# Mutating a minibinder against a Sphingopyxis SOS-response repressor

The starting design is a 68-residue minibinder that lays its second and third helices against the target, an SOS-response transcriptional repressor from Sphingopyxis, possibly just one domain of it.

Starting design: NSFLSRLPPKDLADLLGHADQLRRAAATWRRVRADGRSSPRDRRDAEEYLTDSAGDLIRVVRRILASQ

Target: MKADEEKLLAFIASRIEATGEAPTYREMRAHTGLQSNHGVALRIDRLCAQGHLVRNARVHRGLKLAGSPLGNIPTAELQAELARRERESGR

A model of the two together, with the target as the first chain:
Amino acid sequence: MKADEEKLLAFIASRIEATGEAPTYREMRAHTGLQSNHGVALRIDRLCAQGHLVRNARVHRGLKLAGSPLGNIPTAELQAELARRERESGR
Amino acid sequence: NSFLSRLPPKDLADLLGHADQLRRAAATWRRVRADGRSSPRDRRDAEEYLTDSAGDLIRVVRRILASQ
Repeated sequence: MKADEEKLLAFIASRIEATGEAPTYREMRAHTGLQSNHGVALRIDRLCAQGHLVRNARVHRGLKLAGSPLGNIPTAELQAELARRERESGR
Repeated sequence: NSFLSRLPPKDLADLLGHADQLRRAAATWRRVRADGRSSPRDRRDAEEYLTDSAGDLIRVVRRILASQ
């Protein structure tokens, strides 16, 4: 794994562990010094191919560490789902 | 047409890669906008991602045209 990929993976892991969510592209660019979102996306694609990350393209910030059971589900998505289920059970 | 066919292979790949990134950002923005559970922060982050990706593509286009 290349040094810039290792740096990016460590940052992503740190943010998921701290907040439950993957960092934004702007945050990843700032941390790594990469000059474009495309450059960041290429590294993420390589990390996924190497088995370090899993991407769910259907979820906002859907990047998670490989093997994580909770992953990086956005907090707002969880809260909205719980609120919806409370309404459905409406007792 | 002839403009794209005349680009050096590296410039064509760069252009297409940045265009694909913009497409992904637009898809993310549409998904976040349609999801009633999205927070104002989620919407701002998606707009930022879209705007930044568009700016990246514009910068690449301008660089290529300046090298012509």

On binder helix 2, His18 and Gln21 rest against target His38. Along helix 3, Asp45, Glu48, Asp52 and Asp56 form salt bridges with target arginines, while Tyr49 lies against target Tyr25 and Asn37.

All structures and binding effects here are inferred by computation, not observed. Each candidate mutates the running best, initially the starting design.

## Asp14 to Ile

What happens when a helix 2 acid becomes hydrophobic?

Prediction: Binding is predicted to be far weaker. Asp14 only grazes target His38, yet the mutant has no reliable placement on the target. So slight a contact does not explain the loss.

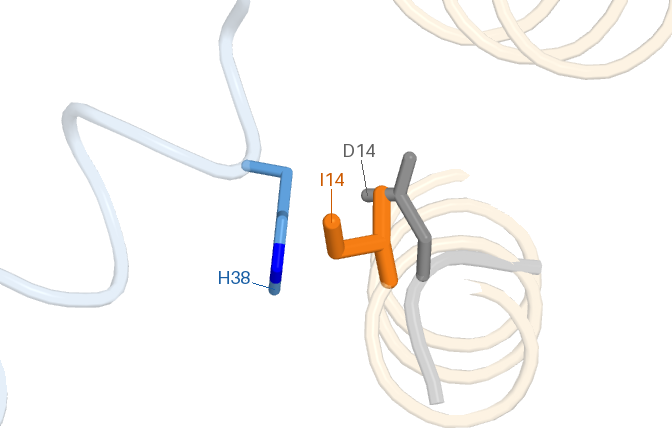
Asp14 to Ile beside target His38, with the old side chain gray, the new one orange and target residues blue. Here and below, any dashes link polar atoms that lie close in one sampled model; the discussion ignores those that don't recur across predictions.

## Asp14 to Pro, Arg24 to Leu, Arg41 to His, Ser53 to Met

How does the starting design take these mutations across helices 2 and 3?

Prediction: The candidate falls far behind, with no dependable bound arrangement. Leu24 removes a like charge near target Arg55, but Arg41's salt bridge to target Glu21 and Ser53's hydrogen bond to target Asn37 are put at risk. Proline may also disrupt helix 2. No single cause is isolated.

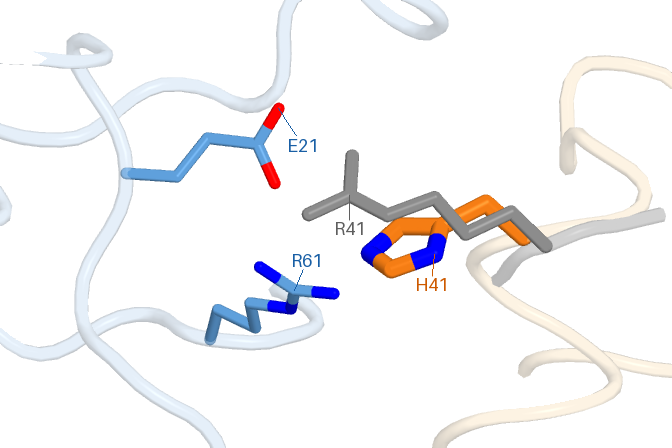
Arg41 to His near target Glu21 and Arg61, with the variant overlaid on the earlier pose.

## His18 to Asn, Gly36 to Pro, Asp42 to Glu, Arg62 to Glu

What comes of a loop proline combined with polar swaps in the helices?

Prediction: The calculation favors this candidate, and it becomes the running best. Asn18 still meets target His38, and Glu42 still meets target His60, though binder Val32 loses its contact there. Positions 36 and 62 have no lasting target contact before or after. The contacts do not explain the gain, which belongs to the whole set.

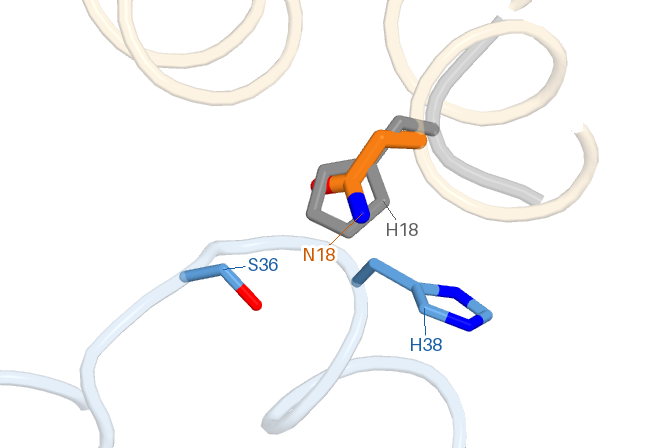
His18 to Asn beside target Ser36 and His38.

## Arg31 to Pro, Glu48 to Val, Asp52 to Glu, Ser53 to Ala

What if helix 2 takes a proline while the middle of helix 3 changes?

Prediction: The candidate underperforms badly in silico and cannot be placed with confidence. In the running best, Glu48 and Asp52 both pair with target Arg26. Valine removes one charge and glutamate lengthens the other side chain, while Ala53 lacks the hydroxyl that bonds to target Asn37. Any of these, or the helical proline, could contribute.

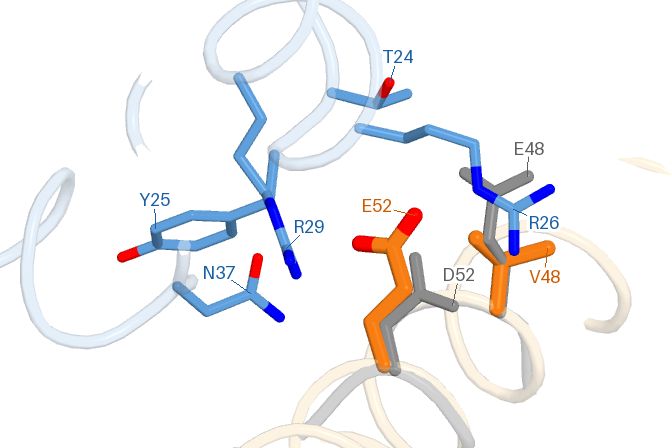
Asp52 to Glu and Glu48 to Val, overlaid on the earlier pose near target Tyr25, Arg26 and Arg29.

## Asp45 to Phe

How does an aromatic ring fare in place of this helix 3 acid?

Prediction: By the model, the mutant is far less likely to bind, and no convincing complex emerges. Asp45 hydrogen-bonds to target His60 and forms a salt bridge with target Arg61. Phenylalanine can replace neither bond and may crowd this polar loop.

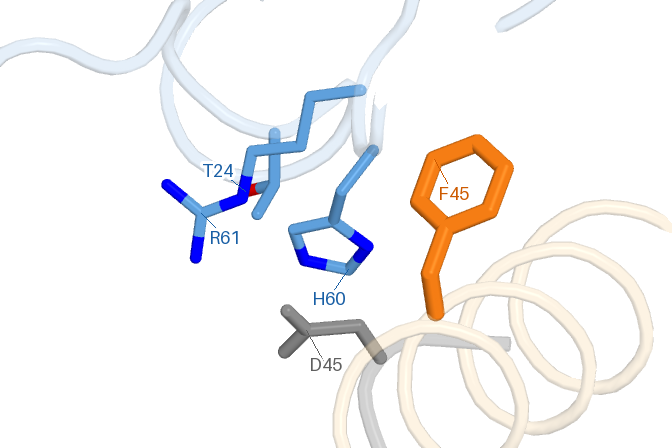
Asp45 to Phe among target Thr24, His60 and Arg61.

## Gln21 to His, Arg31 to Glu, Ser53 to Asp, Arg59 to Lys

Does this more acidic combination shift the balance?

Prediction: It comes out behind, despite added contacts. His21 reaches target Tyr25 and Ala41 as well as Asn37 and His38, and Asp53 keeps the hydrogen bond to target Asn37. Binder Asp35 and Ser38 newly engage target Arg58, and Lys59 avoids the like-charge encounter with target Arg29. These contacts leave the decline unexplained.

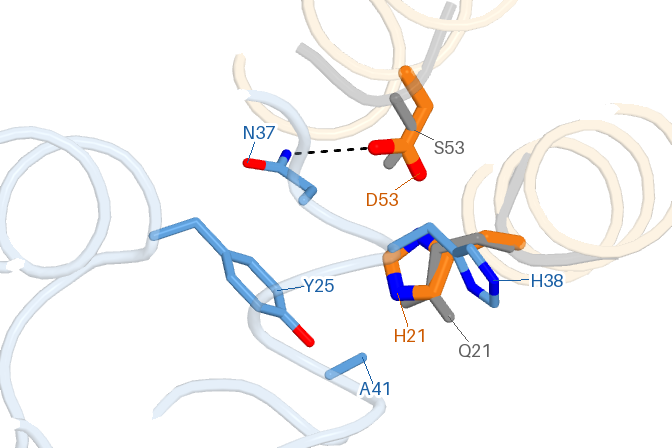
Gln21 to His and Ser53 to Asp near target Tyr25, Asn37, His38 and Ala41, with the old binder overlaid on the new pose.

## Asn18 to His, Tyr49 to Leu, Asp56 to Trp, Arg59 to Trp

What follows when His18 returns and helix 3 grows more hydrophobic?

Prediction: The calculation strongly disfavors the set and finds no trustworthy fit. Asp56 normally pairs with target Arg29, rests against target Ser36 and hydrogen-bonds to the backbone of target Asn37. Bulky, neutral tryptophan probably suits that spot poorly, although the other mutations may share the blame.

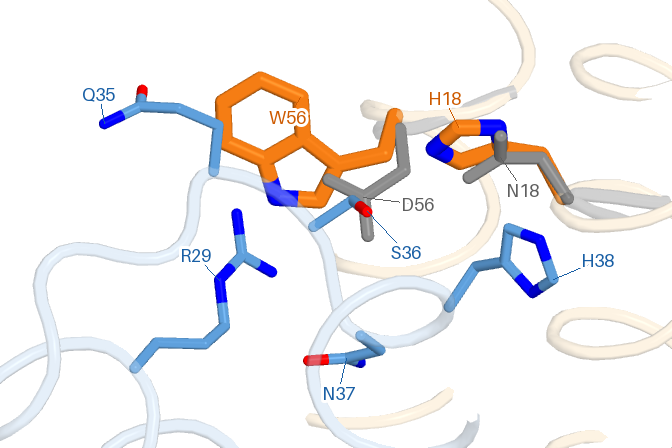
Asp56 to Trp and Asn18 to His, overlaid on the earlier pose near target Arg29, Ser36, Asn37 and His38.

## Arg31 to Tyr

What does trading a positive charge for a ring do on helix 2?

Prediction: Modelled binding is weaker. Arg31 brushes target Ala57, whereas Tyr31 brushes target His60, and binder Glu42 loses its contact with that histidine. The ring may disturb how the binder meets this loop.

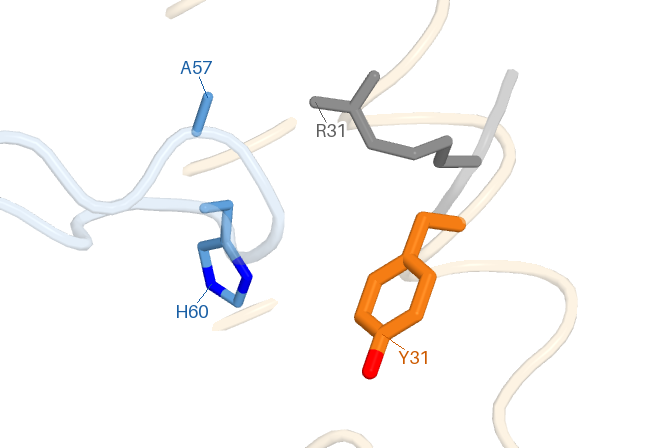
Arg31 to Tyr near target Ala57 and His60.

## Phe3 to Leu, Asn18 to His, Tyr49 to Asp, Arg59 to Lys

Where do mutations spread over all three helices lead?

Prediction: The candidate comes out about level, so the running best stays. His18 adds a hydrogen bond to target Ser36, the backbone of binder Gly17 bonds to target His38, and binder Arg24 pairs with the target's own Asp45 while nearing the like charge of target Arg55. Asp49 keeps contact with target Tyr25 but not Asn37, and position 3 stays off the interface. Gains and losses may cancel.

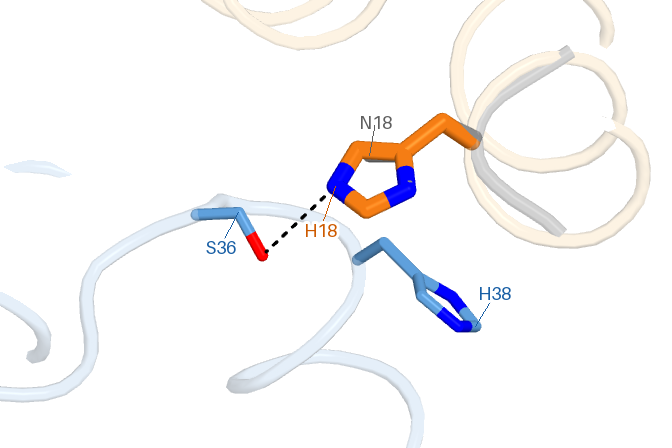
Asn18 to His beside target Ser36 and His38, with the old binder overlaid on the new pose.

## Glu48 to Arg

What is the effect of reversing this helix 3 charge?

Prediction: Expected binding is far weaker, with no settled position on the target. Glu48 lies against target Arg26 and forms a salt bridge with it. Arginine probably turns that attraction into repulsion.

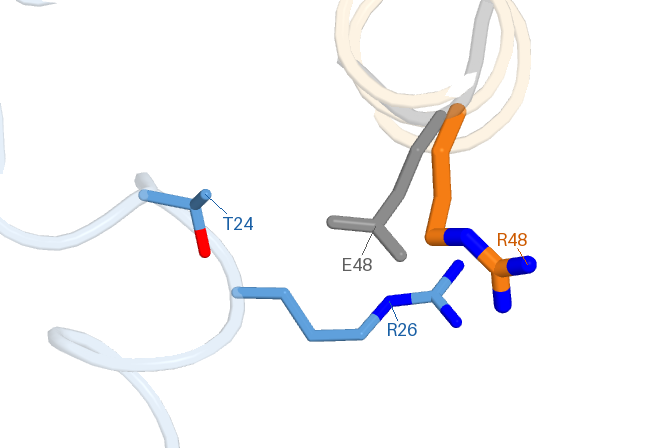
Glu48 to Arg, overlaid on the earlier pose near target Thr24 and Arg26.

## Gln21 to Phe

How does a hydrophobic ring compare with an amide on helix 2?

Prediction: It outperforms glutamine in silico and joins the running best. Phe21 keeps the contacts with target Asn37 and His38 and extends to target Tyr25 and Ala41. Binder Tyr49 gains target Thr24, while Ser53 loses its hydrogen bond. Covering the target's aromatic ring and alanine methyl group plausibly outweighs that loss.

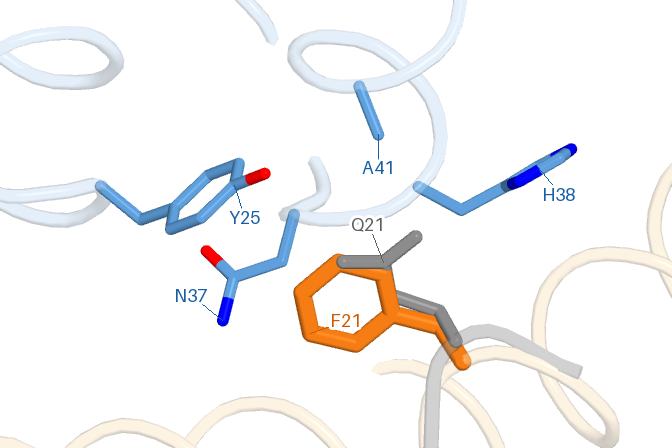
Gln21 to Phe among target Tyr25, Asn37, His38 and Ala41.

## Tyr49 to Ile

What happens when a helix 3 ring becomes a smaller, branched side chain?

Prediction: Computed binding is stronger, and Ile49 is carried forward. It gives up target Thr24 but stays against target Tyr25, and binder Ser53 regains its hydrogen bond to target Asn37. A compact side chain may leave more room in a patch now shared with Phe21.

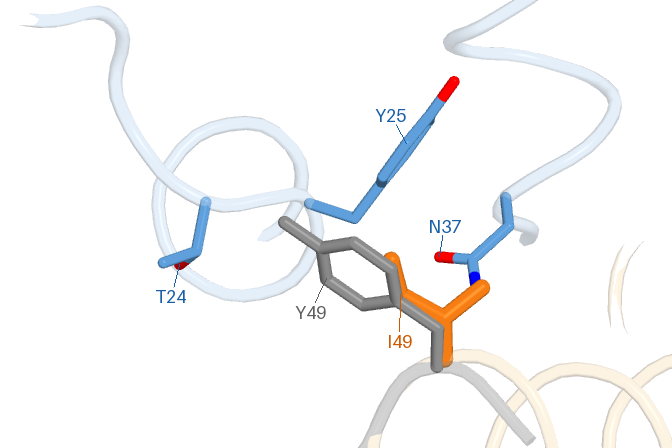
Tyr49 to Ile near target Thr24, Tyr25 and Asn37.

## Asp45 to Gly

What if this helix 3 position has no side chain?

Prediction: The mutant underperforms in silico. The hydrogen bond to target His60 and the salt bridge to target Arg61 both vanish. Since tiny glycine and bulky phenylalanine each lose ground, the acid's chemistry probably matters, though glycine may also loosen the helix.

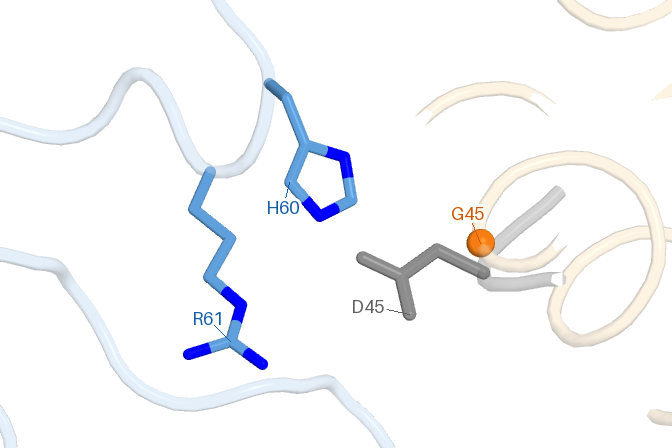
Asp45 to Gly beside target His60 and Arg61.

## Phe21 to Tyr

Does adding a hydroxyl to this helix 2 ring make a difference?

Prediction: The calculation disfavors it. Tyr21 still meets target Asn37, His38 and Ala41 but loses target Tyr25. The hydroxyl's need for space or a polar partner may shift the ring.

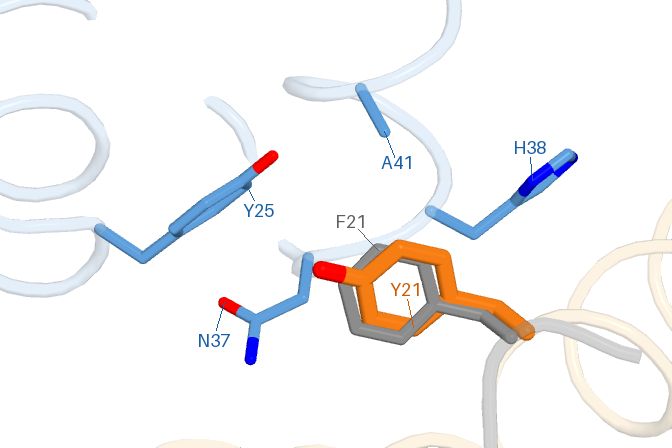
Phe21 to Tyr among target Tyr25, Asn37, His38 and Ala41.

## Phe21 to Gly, Glu42 to Leu, Asp45 to Ala, Asp56 to His

How does the binder respond to exchanging that ring and three helix 3 acids?

Prediction: It is far less likely to bind, by the model, and has no credible docking. Gly21 cannot cover the patch around target Tyr25, Ala45 and His56 lack the charges that pair with target Arg61 and Arg29, and Leu42 alters a neighbor of target His60. Their separate costs are unknown.

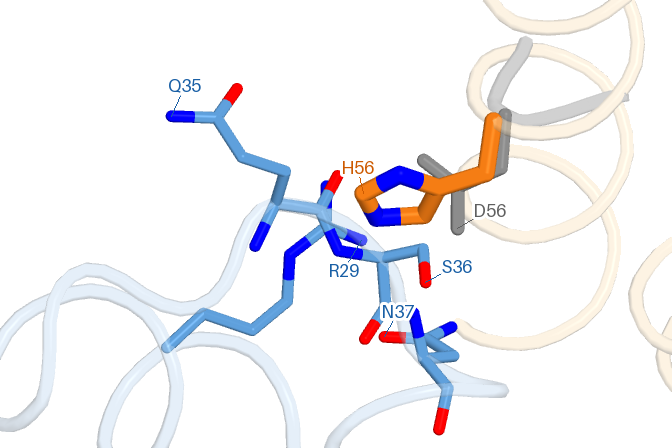
Asp56 to His, overlaid on the earlier pose near target Arg29, Gln35, Ser36 and Asn37.

## Asn18 to Thr, Arg41 to Leu, Asp45 to Gln, Arg59 to Gln

What results from neutralizing three helix 3 charges alongside a helix 2 swap?

Prediction: The candidate comes out far behind. Leu41 loses the salt bridge to target Glu21 and the contact with target His60. Gln45 merely skims target Thr24 and Arg61, Thr18 hardly reaches target His38, and Gln59 only grazes target Gln35. Lost charge pairs probably outweigh any relief from removing Arg59 near target Arg29.

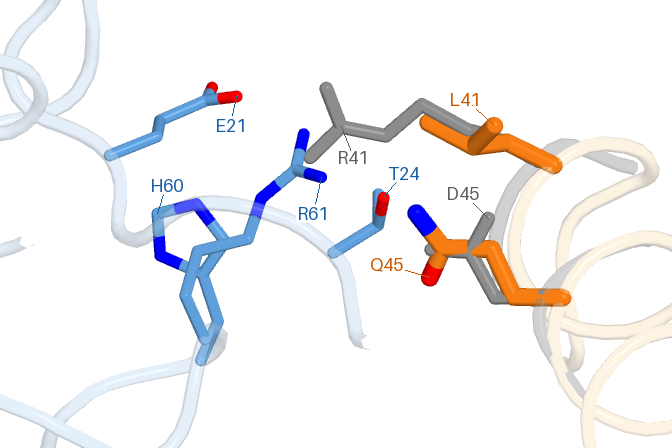
Asp45 to Gln and Arg41 to Leu near target Glu21, Thr24, His60 and Arg61.

## Ile49 to Phe

How does a ring without tyrosine's hydroxyl do at this helix 3 position?

Prediction: Modelled binding is far weaker. Phe49 touches target Asn37 as well as Tyr25, but binder Gly17 loses its backbone hydrogen bond to target His38, and Arg41 no longer rests on target His60. The larger side chain may tilt the binder, trading distant contacts for a local one.

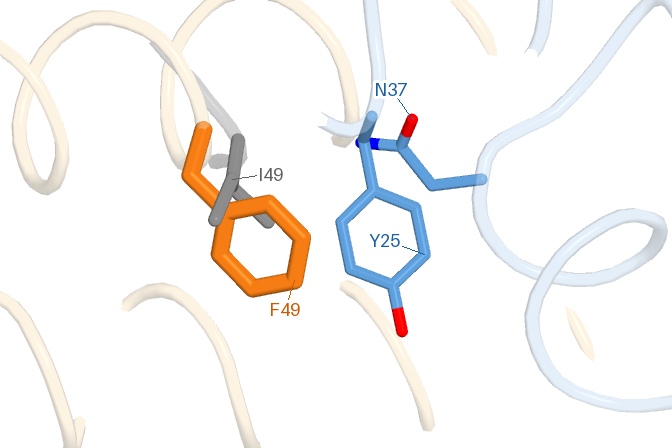
Ile49 to Phe beside target Tyr25 and Asn37.

## What this target wants from a binder

The overall best design carries His18 to Asn, Gln21 to Phe, Gly36 to Pro, Asp42 to Glu, Tyr49 to Ile and Arg62 to Glu. It comes out far ahead of the start in the prediction, with a confidently modelled interface.

Final design: NSFLSRLPPKDLADLLGNADFLRRAAATWRRVRADPRSSPRERRDAEEILTDSAGDLIRVVERILASQ

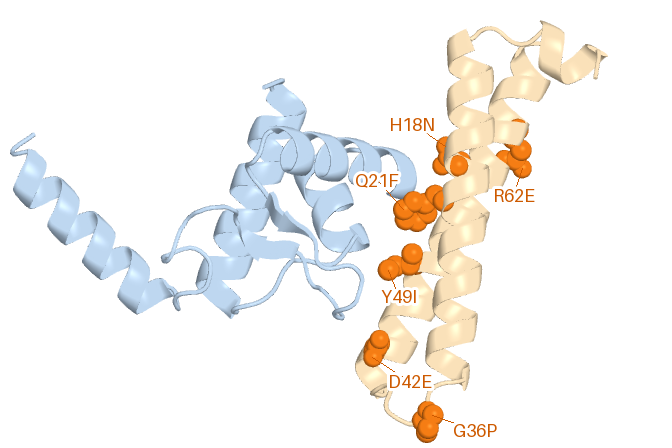
The final complex, with the target pale blue, the binder pale orange and side chains that differ from the start as orange spheres.

The predictions favor an acidic face on binder helix 3: Asp45 for target His60 and Arg61, Glu48 and Asp52 for target Arg26, and Asp56 for target Arg29. Single mutations support Asp45 and Glu48 directly. Asp52 and Asp56 change only in groups, so their roles are less certain, as are those of Arg41 opposite target Glu21 and Ser53 opposite target Asn37.

Around target Tyr25, the predictions favor phenylalanine at binder position 21 together with compact, hydrophobic isoleucine at 49. They disfavor removing the acid at 45, reversing the charge at 48, putting tyrosine at 31, adding a hydroxyl to Phe21, or pairing Phe21 with another ring at 49.